Side-chain replacements in a minibinder against a CENP-V/GFA domain

Our target was a CENP-V/GFA domain-containing protein from Alphaproteobacteria, represented by this sequence: MKGHCHCGAVRWQSDGKVAWSCYCHCADCRRNCAAPVTAFFGLPHESVTWSGDAPRIYRSTDRVERLFCGTCGTQMAYRNADDRVNIHLYTATLEDPSALPPRFHVFHTARLPWLDLQDDLPRFDRTAG

We started from this 63-residue minibinder: QSFFAIDESLLTPDEREAYREKRRMADYMRKLYKENGNDTPENLAFLDESMYSMFQAEVAKLQ

Predicted complex (target, then binder):
Amino acid sequence: MKGHCHCGAVRWQSDGKVAWSCYCHCADCRRNCAAPVTAFFGLPHESVTWSGDAPRIYRSTDRVERLFCGTCGTQMAYRNADDRVNIHLYTATLEDPSALPPRFHVFHTARLPWLDLQDDLPRFDRTAG
Amino acid sequence: QSFFAIDESLLTPDEREAYREKRRMADYMRKLYKENGNDTPENLAFLDESMYSMFQAEVAKLQ
């Protein structure tokens, strides 16, 4: 599978197996992406190869890195030092985002009240995480 | 310290409700790992550790 930023300068590819794919309603992801909800999926760290320009890194905490395109600003990935197995990639960066639909919602209690997604997917309320 | 090994009979009613919500999420994620061929020992151990940590944080808030 392959993906890129809006301008194409930062690109990624992977032959890894998707660990999960979900919607995230948390406020940190909303602010980071300037979006009312985000979608991301997990791939093994070692399976992801970056090409073109290197992504820029915003260290939002001692444990969290947020990767973005330095040219166009597209948010590409999230990695957490406590997740030694998987990097999170934003679904919207896929060449074909329709091929990898979310399978559940996390931080559902943090959702914006005017956003009402009409699906039967499980909703999880992660109040501590 | 294992989230999947917690004995529900030792929990208060509020703690048990918190545990069951997190267990439902953990069980669903294990199902997805299996469907995708990603039910590796590493992924399952990380899930266990993550759920245990989140459960303990929620229990602390019930004080």

The site combined strand residues of the target, including A19, W20 and F104, with loops carrying K17, D82 to V85, R103 and P122 to G129. It thus offered aromatic surfaces, backbone groups and charges of both signs. The binder's first helix lay against the target's W20, F104 and F124, while its second reached the target's D82 loop and R126.

All structures and effects here were computed, not measured, with each effect judged by comparing predicted interfaces. Each mutant was built on, and compared with, the best design so far, which we will call the reference.

1. We began with K22V, replacing a first-helix lysine that had no stable contact with the target. The mutant outperformed the starting design in silico and became the reference. Valine made no lasting contact either, but the binder's E58 gained a salt bridge to the target's R126, so the benefit may have been indirect.

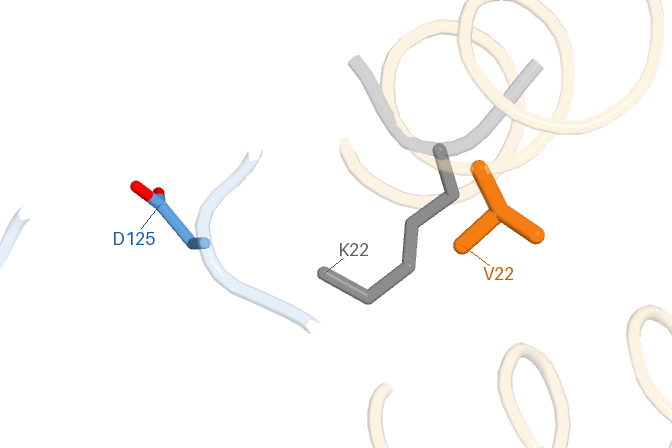
K22V is shown near the target's D125, with the old side chain in gray, the new one in orange and the target in blue. Dashes in these pictures mark polar contacts in a single prediction; some don't hold up in repeat predictions, and the text doesn't count them.

2. Next came Y28Q/F46I/M54L. The tyrosine had hydrogen-bonded to the target's R103 backbone and rested against its F104, P122 and F124. The phenylalanine had contacted the target's D83 and V85, and the methionine its R126. Predicted affinity was far lower, and the set was dropped. The mutant could not be placed reliably on the target. Losing aromatic packing was a plausible cause, but no single replacement could be blamed.

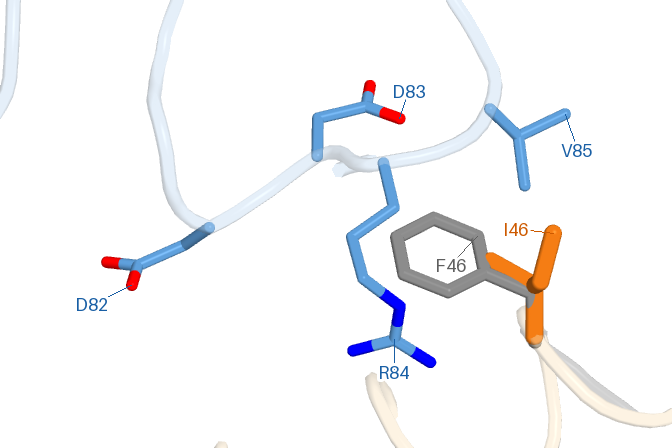
F46I is overlaid on the reference pose beside the target's D82, D83, R84 and V85.

3. A18I enlarged a first-helix alanine that made no consistent target contact. Predicted affinity was essentially unchanged, and the reference stayed. Isoleucine found no regular partner either, while the binder's N36 lost its hydrogen bond to the target's V18 backbone.

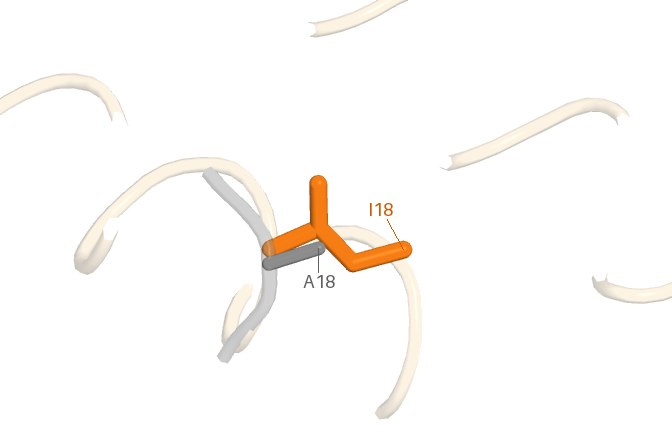
A18I is shown with no target residue near enough to draw.

4. E21Q/G37R/E58K replaced a glutamate near the target's like-charged D125, a loop glycine whose backbone hydrogen-bonded to the target's K17, and the glutamate paired with the target's R126. This was a much poorer predicted binder and was set aside. Its placement was uncertain. Lysine may have repelled that arginine, or the loop may have needed glycine's flexibility, but these effects were not separated.

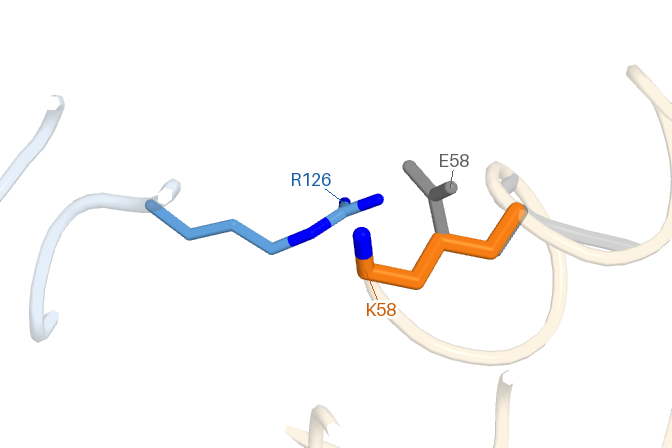
E58K is overlaid on the reference pose next to the target's R126.

5. M25R replaced a first-helix methionine nestled against the target's F124, R126, T127 and A128. It was predicted to weaken binding greatly, so methionine stayed. No dependable arrangement emerged, though a positive charge would plausibly be costly to bury, especially beside the target's R126.

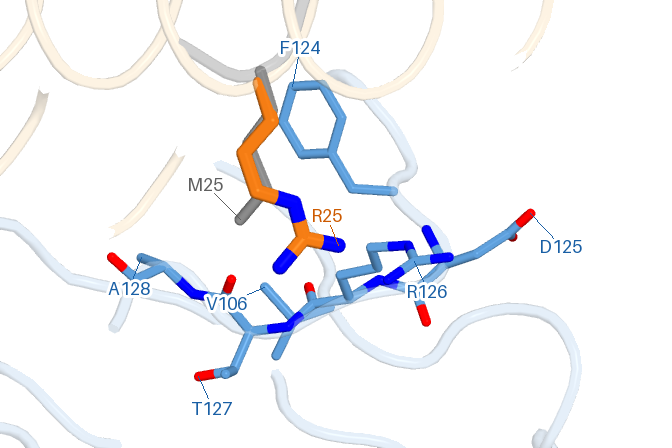
M25R is overlaid on the reference pose among the target's V106 and F124 to A128.

6. With E21Y, the glutamate near the target's D125 changed on its own. The mutant underperformed in silico and was not kept. Its position on the target was too uncertain for contacts to explain why. Removing an apparent charge repulsion was evidently not enough, at least with a bulky ring as the substitute.

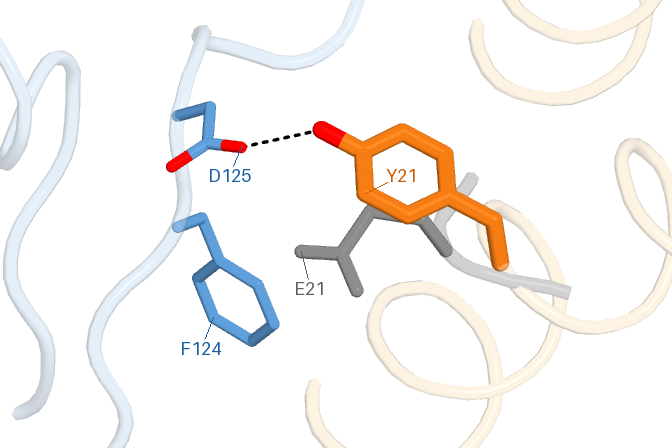
E21Y appears with the target's F124 and D125.

7. M25D returned to the methionine lying against the target's F124 and R126 to A128. Predicted affinity was much lower, and the reference was retained. Again the binder could not be positioned with confidence. Since both charges had now fared badly, the likely problem was taking any charged group out of water at this spot.

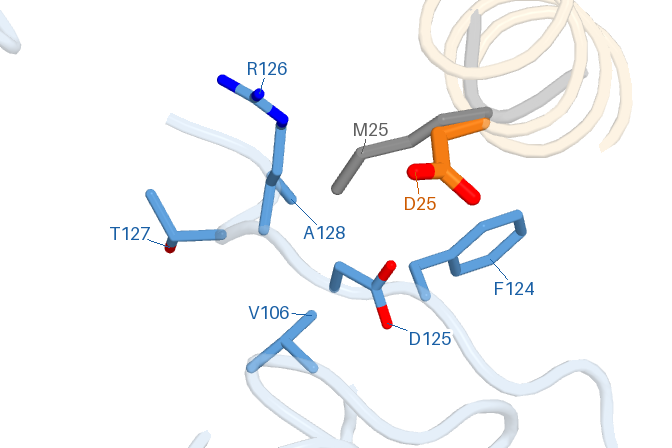
M25D is overlaid on the reference pose with the target's V106 and F124 to A128.

8. M25H put a ring in place of the same methionine, against the same target loop. The mutant performed about as well as the reference in silico and was not carried forward. Histidine kept contact with the target's F124 and A128 and hydrogen-bonded to the backbone of its T127 and A128. The position seemed to accept polarity in a largely uncharged side chain that could still pack.

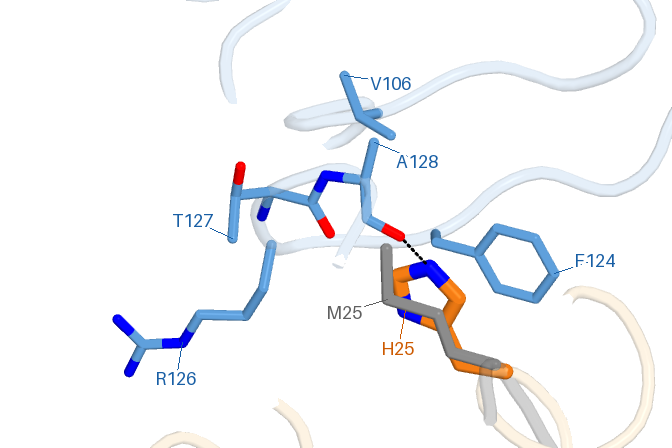
M25H is shown among the target's V106, F124, R126, T127 and A128.

9. E35F replaced a first-helix glutamate that formed a salt bridge with the target's R103. Predicted affinity stayed about level, leaving the reference in place. The binder adopted a different pose, in which phenylalanine only grazed the target's D82. The salt bridge appeared dispensable, although the rearrangement complicated that reading.

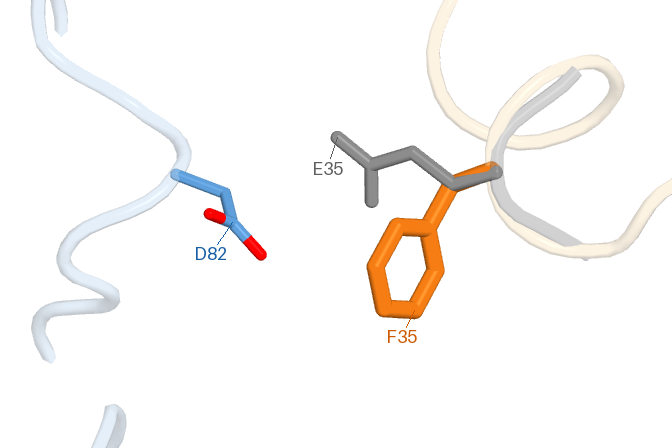
E35F is shown near the target's D82, with the earlier binder superimposed on the new pose.

10. A18I/N36D/F46R changed the alanine with no regular partner, the asparagine bonded to the target's V18 backbone, and the phenylalanine against the target's D83 and V85. The combination was predicted to strengthen binding greatly, and all three replacements entered the reference. The pose shifted. The new aspartate formed a salt bridge with the target's R103, while the new arginine lay against the target's P44 and paired with its E46. Isoleucine still had no stable contact. Elsewhere, binder Y33 gained a hydrogen bond to the target's A19 backbone, and binder E49 and S50 met the target's V85 and W20, respectively. Binder L32, E35 and M54 lost their respective interactions with the target's F104, R103 and R126. The new charge pairs probably helped, but the credit belonged to the set.

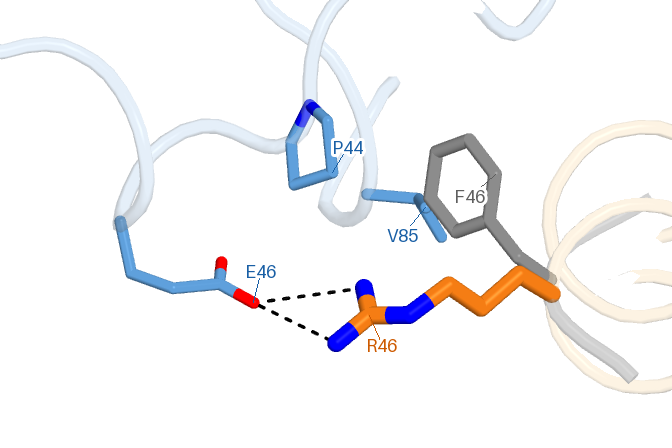
F46R is shown with the target's P44, E46 and V85, with the earlier binder superimposed on the new pose.

11. E35D shortened a glutamate that by now only brushed the target's R103. It was predicted to leave binding much the same and was not adopted. Aspartate made no persistent contact, which probably mattered little because binder D36 had taken over the salt bridge.

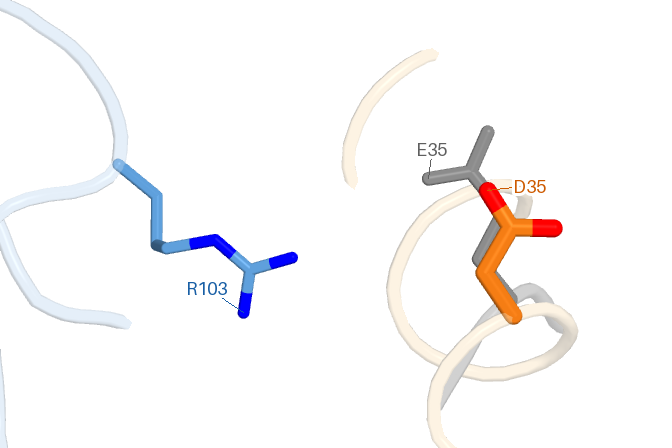
E35D appears beside the target's R103.

12. Y28I replaced the tyrosine that bonded to the target's R103 backbone and leaned on its F104, P122 and F124. The result was a poorer predicted binder, so tyrosine remained. Isoleucine still reached the target's P122 and F124, but lost its F104 and the hydrogen bond. New hydrogen bonds from binder S53 to the target's D83 and R84 backbone apparently could not make up for the ring's reach and hydroxyl.

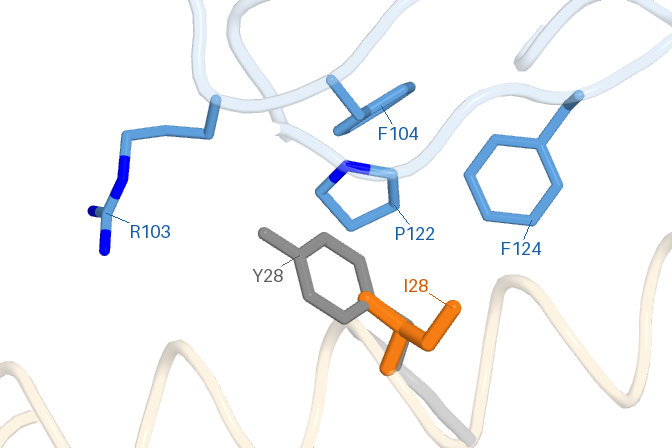
Y28I is shown with the target's R103, F104, P122 and F124.

13. K61Q neutralized a lysine near the end of the second helix that had no sustained target contact. Predicted affinity hardly moved, and the reference stood. Glutamine was similarly unengaged, suggesting that this position contributed little to the interface.

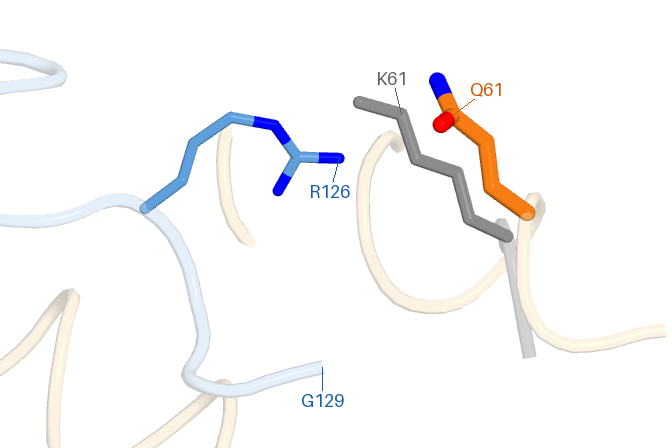
K61Q is shown with the target's R126 and G129.

14. In R24E/L32Y/Y33F, the old arginine had rested on the target's F124 and the leucine on its R103, while the old tyrosine had touched the target's A19 and bonded to its backbone. The mutant underperformed by a wide margin in silico and was discarded. Binder E24 and Y32 kept their predecessors' partners, but F33, lacking the hydroxyl, only skimmed the target's V18 and A19. At the target's D82, binder S53 gained a backbone hydrogen bond and binder A57 lost contact. The missing hydroxyl or the charge reversal could have mattered, but neither was tested alone.

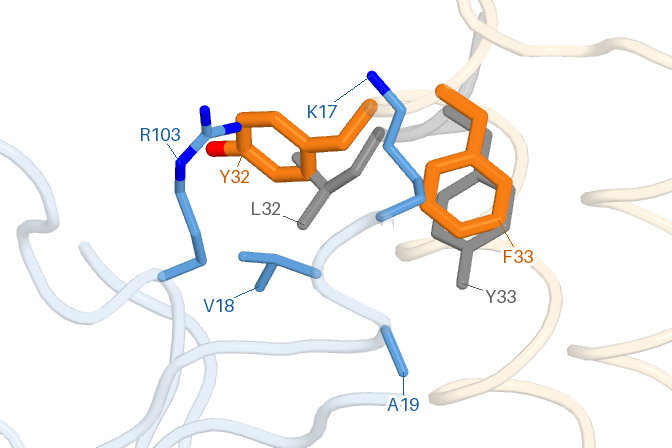
L32Y/Y33F is shown with the target's K17, V18, A19 and R103.

15. V22K put lysine back in place of a valine that had no stable target contact. It was predicted to improve binding, and this mutant became the reference. Lysine now hydrogen-bonded to the target's T127 backbone. Binder I18 gained contact with the target's R126, binder R46 with its V85, and binder S50 bonded to its D83, while binder M51 and M54 left the target's W20 and A128, respectively. Why had the opposite replacement helped earlier? The intervening shift in pose may have given lysine a partner it originally lacked.

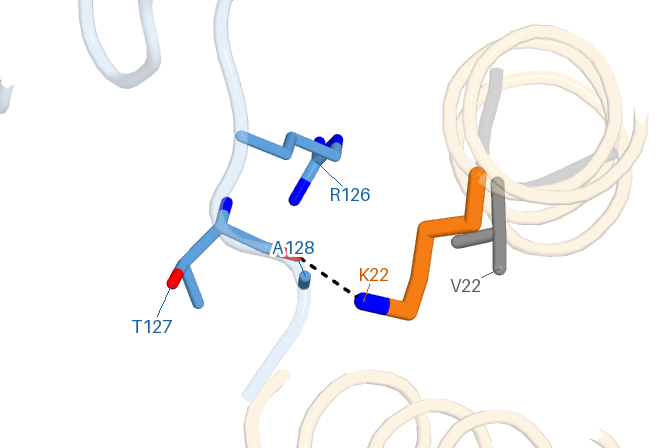
V22K appears alongside the target's R126, T127 and A128.

16. R46I replaced the arginine that lay across the target's P44 and V85 and paired with its E46. Predicted affinity was lower, and arginine was kept. Isoleucine made only glancing contact with the target's V85, and binder Y33, S50 and S53 also lost interactions. A short, nonpolar side chain presumably lacked both the reach and the charge for this patch.

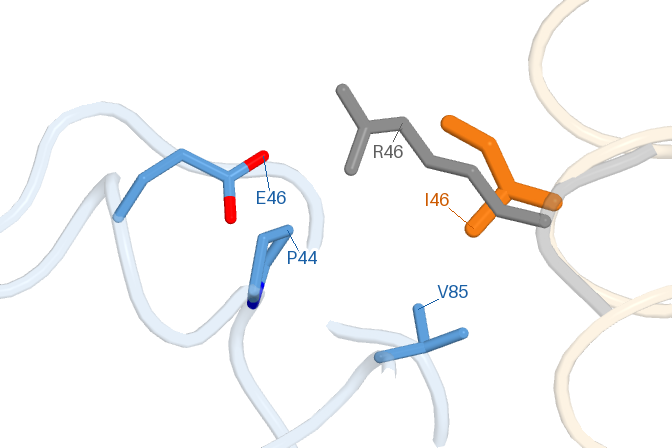
R46I is shown with the target's P44, E46 and V85.

17. S50M replaced a second-helix serine that sat against the target's W20 and V85 and hydrogen-bonded to its D83 and N86. It was predicted to impair binding, so serine stayed. Methionine preserved the packing but lost the hydrogen bonds, and binder R46 lost contact with the target's V85. A small hydroxyl seemed to be worth more here than extra hydrophobic bulk.

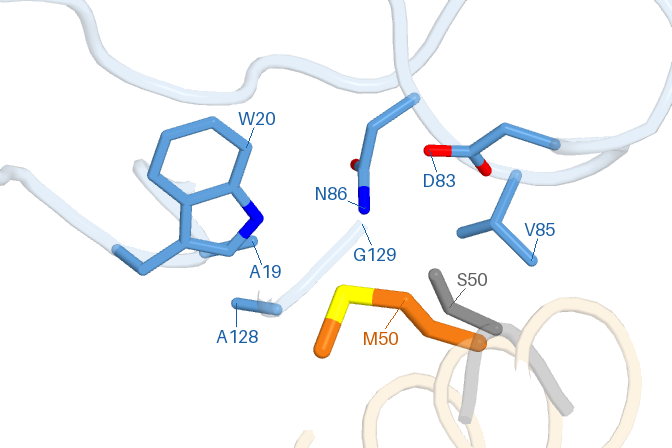
S50M is shown among target residues including W20, D83, V85 and N86.

The best design overall was mutant 15, a far better predicted binder than the start. With lysine restored at position 22, its net change was A18I/N36D/F46R, giving this sequence: QSFFAIDESLLTPDEREIYREKRRMADYMRKLYKEDGNDTPENLARLDESMYSMFQAEVAKLQ

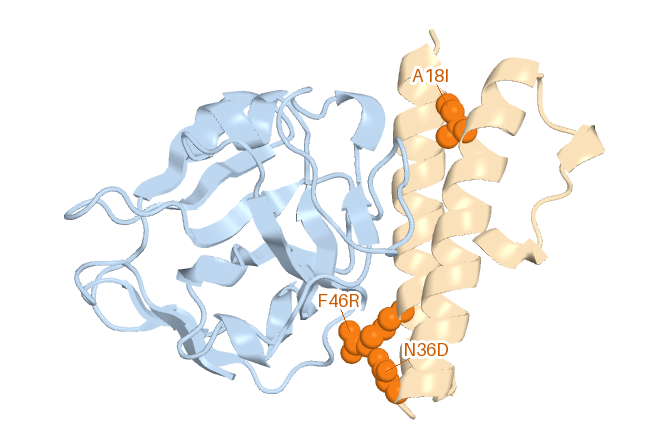
The final complex shows the target in pale blue and the binder in pale orange, with side chains that differ from the start as orange spheres.

So what did this target want from a binder? On the first helix, the predictions favored tyrosine at 28, spanning the target's F104, P122 and F124 while bonding to its R103 backbone. Nearby, they favored an uncharged side chain able to pack at 25, either methionine or histidine. The best design also used aspartate at 36 against the target's R103 and tyrosine at 33 against its A19, although neither was tested alone. Lysine at 22 was preferred only in the later setting, where it reached the target's T127.

On the second helix, the predictions favored a long, positive arginine at 46 for the target's E46 and a small, hydrogen-bonding serine at 50 for its D83 and N86. Glutamate at 58 paired with the target's R126, with less direct evidence for its value. The replacements tried at binder positions 35 and 61 made little difference. The predictions argued against either charge at 25, tyrosine at 21, isoleucine at 28 or 46, and methionine at 50.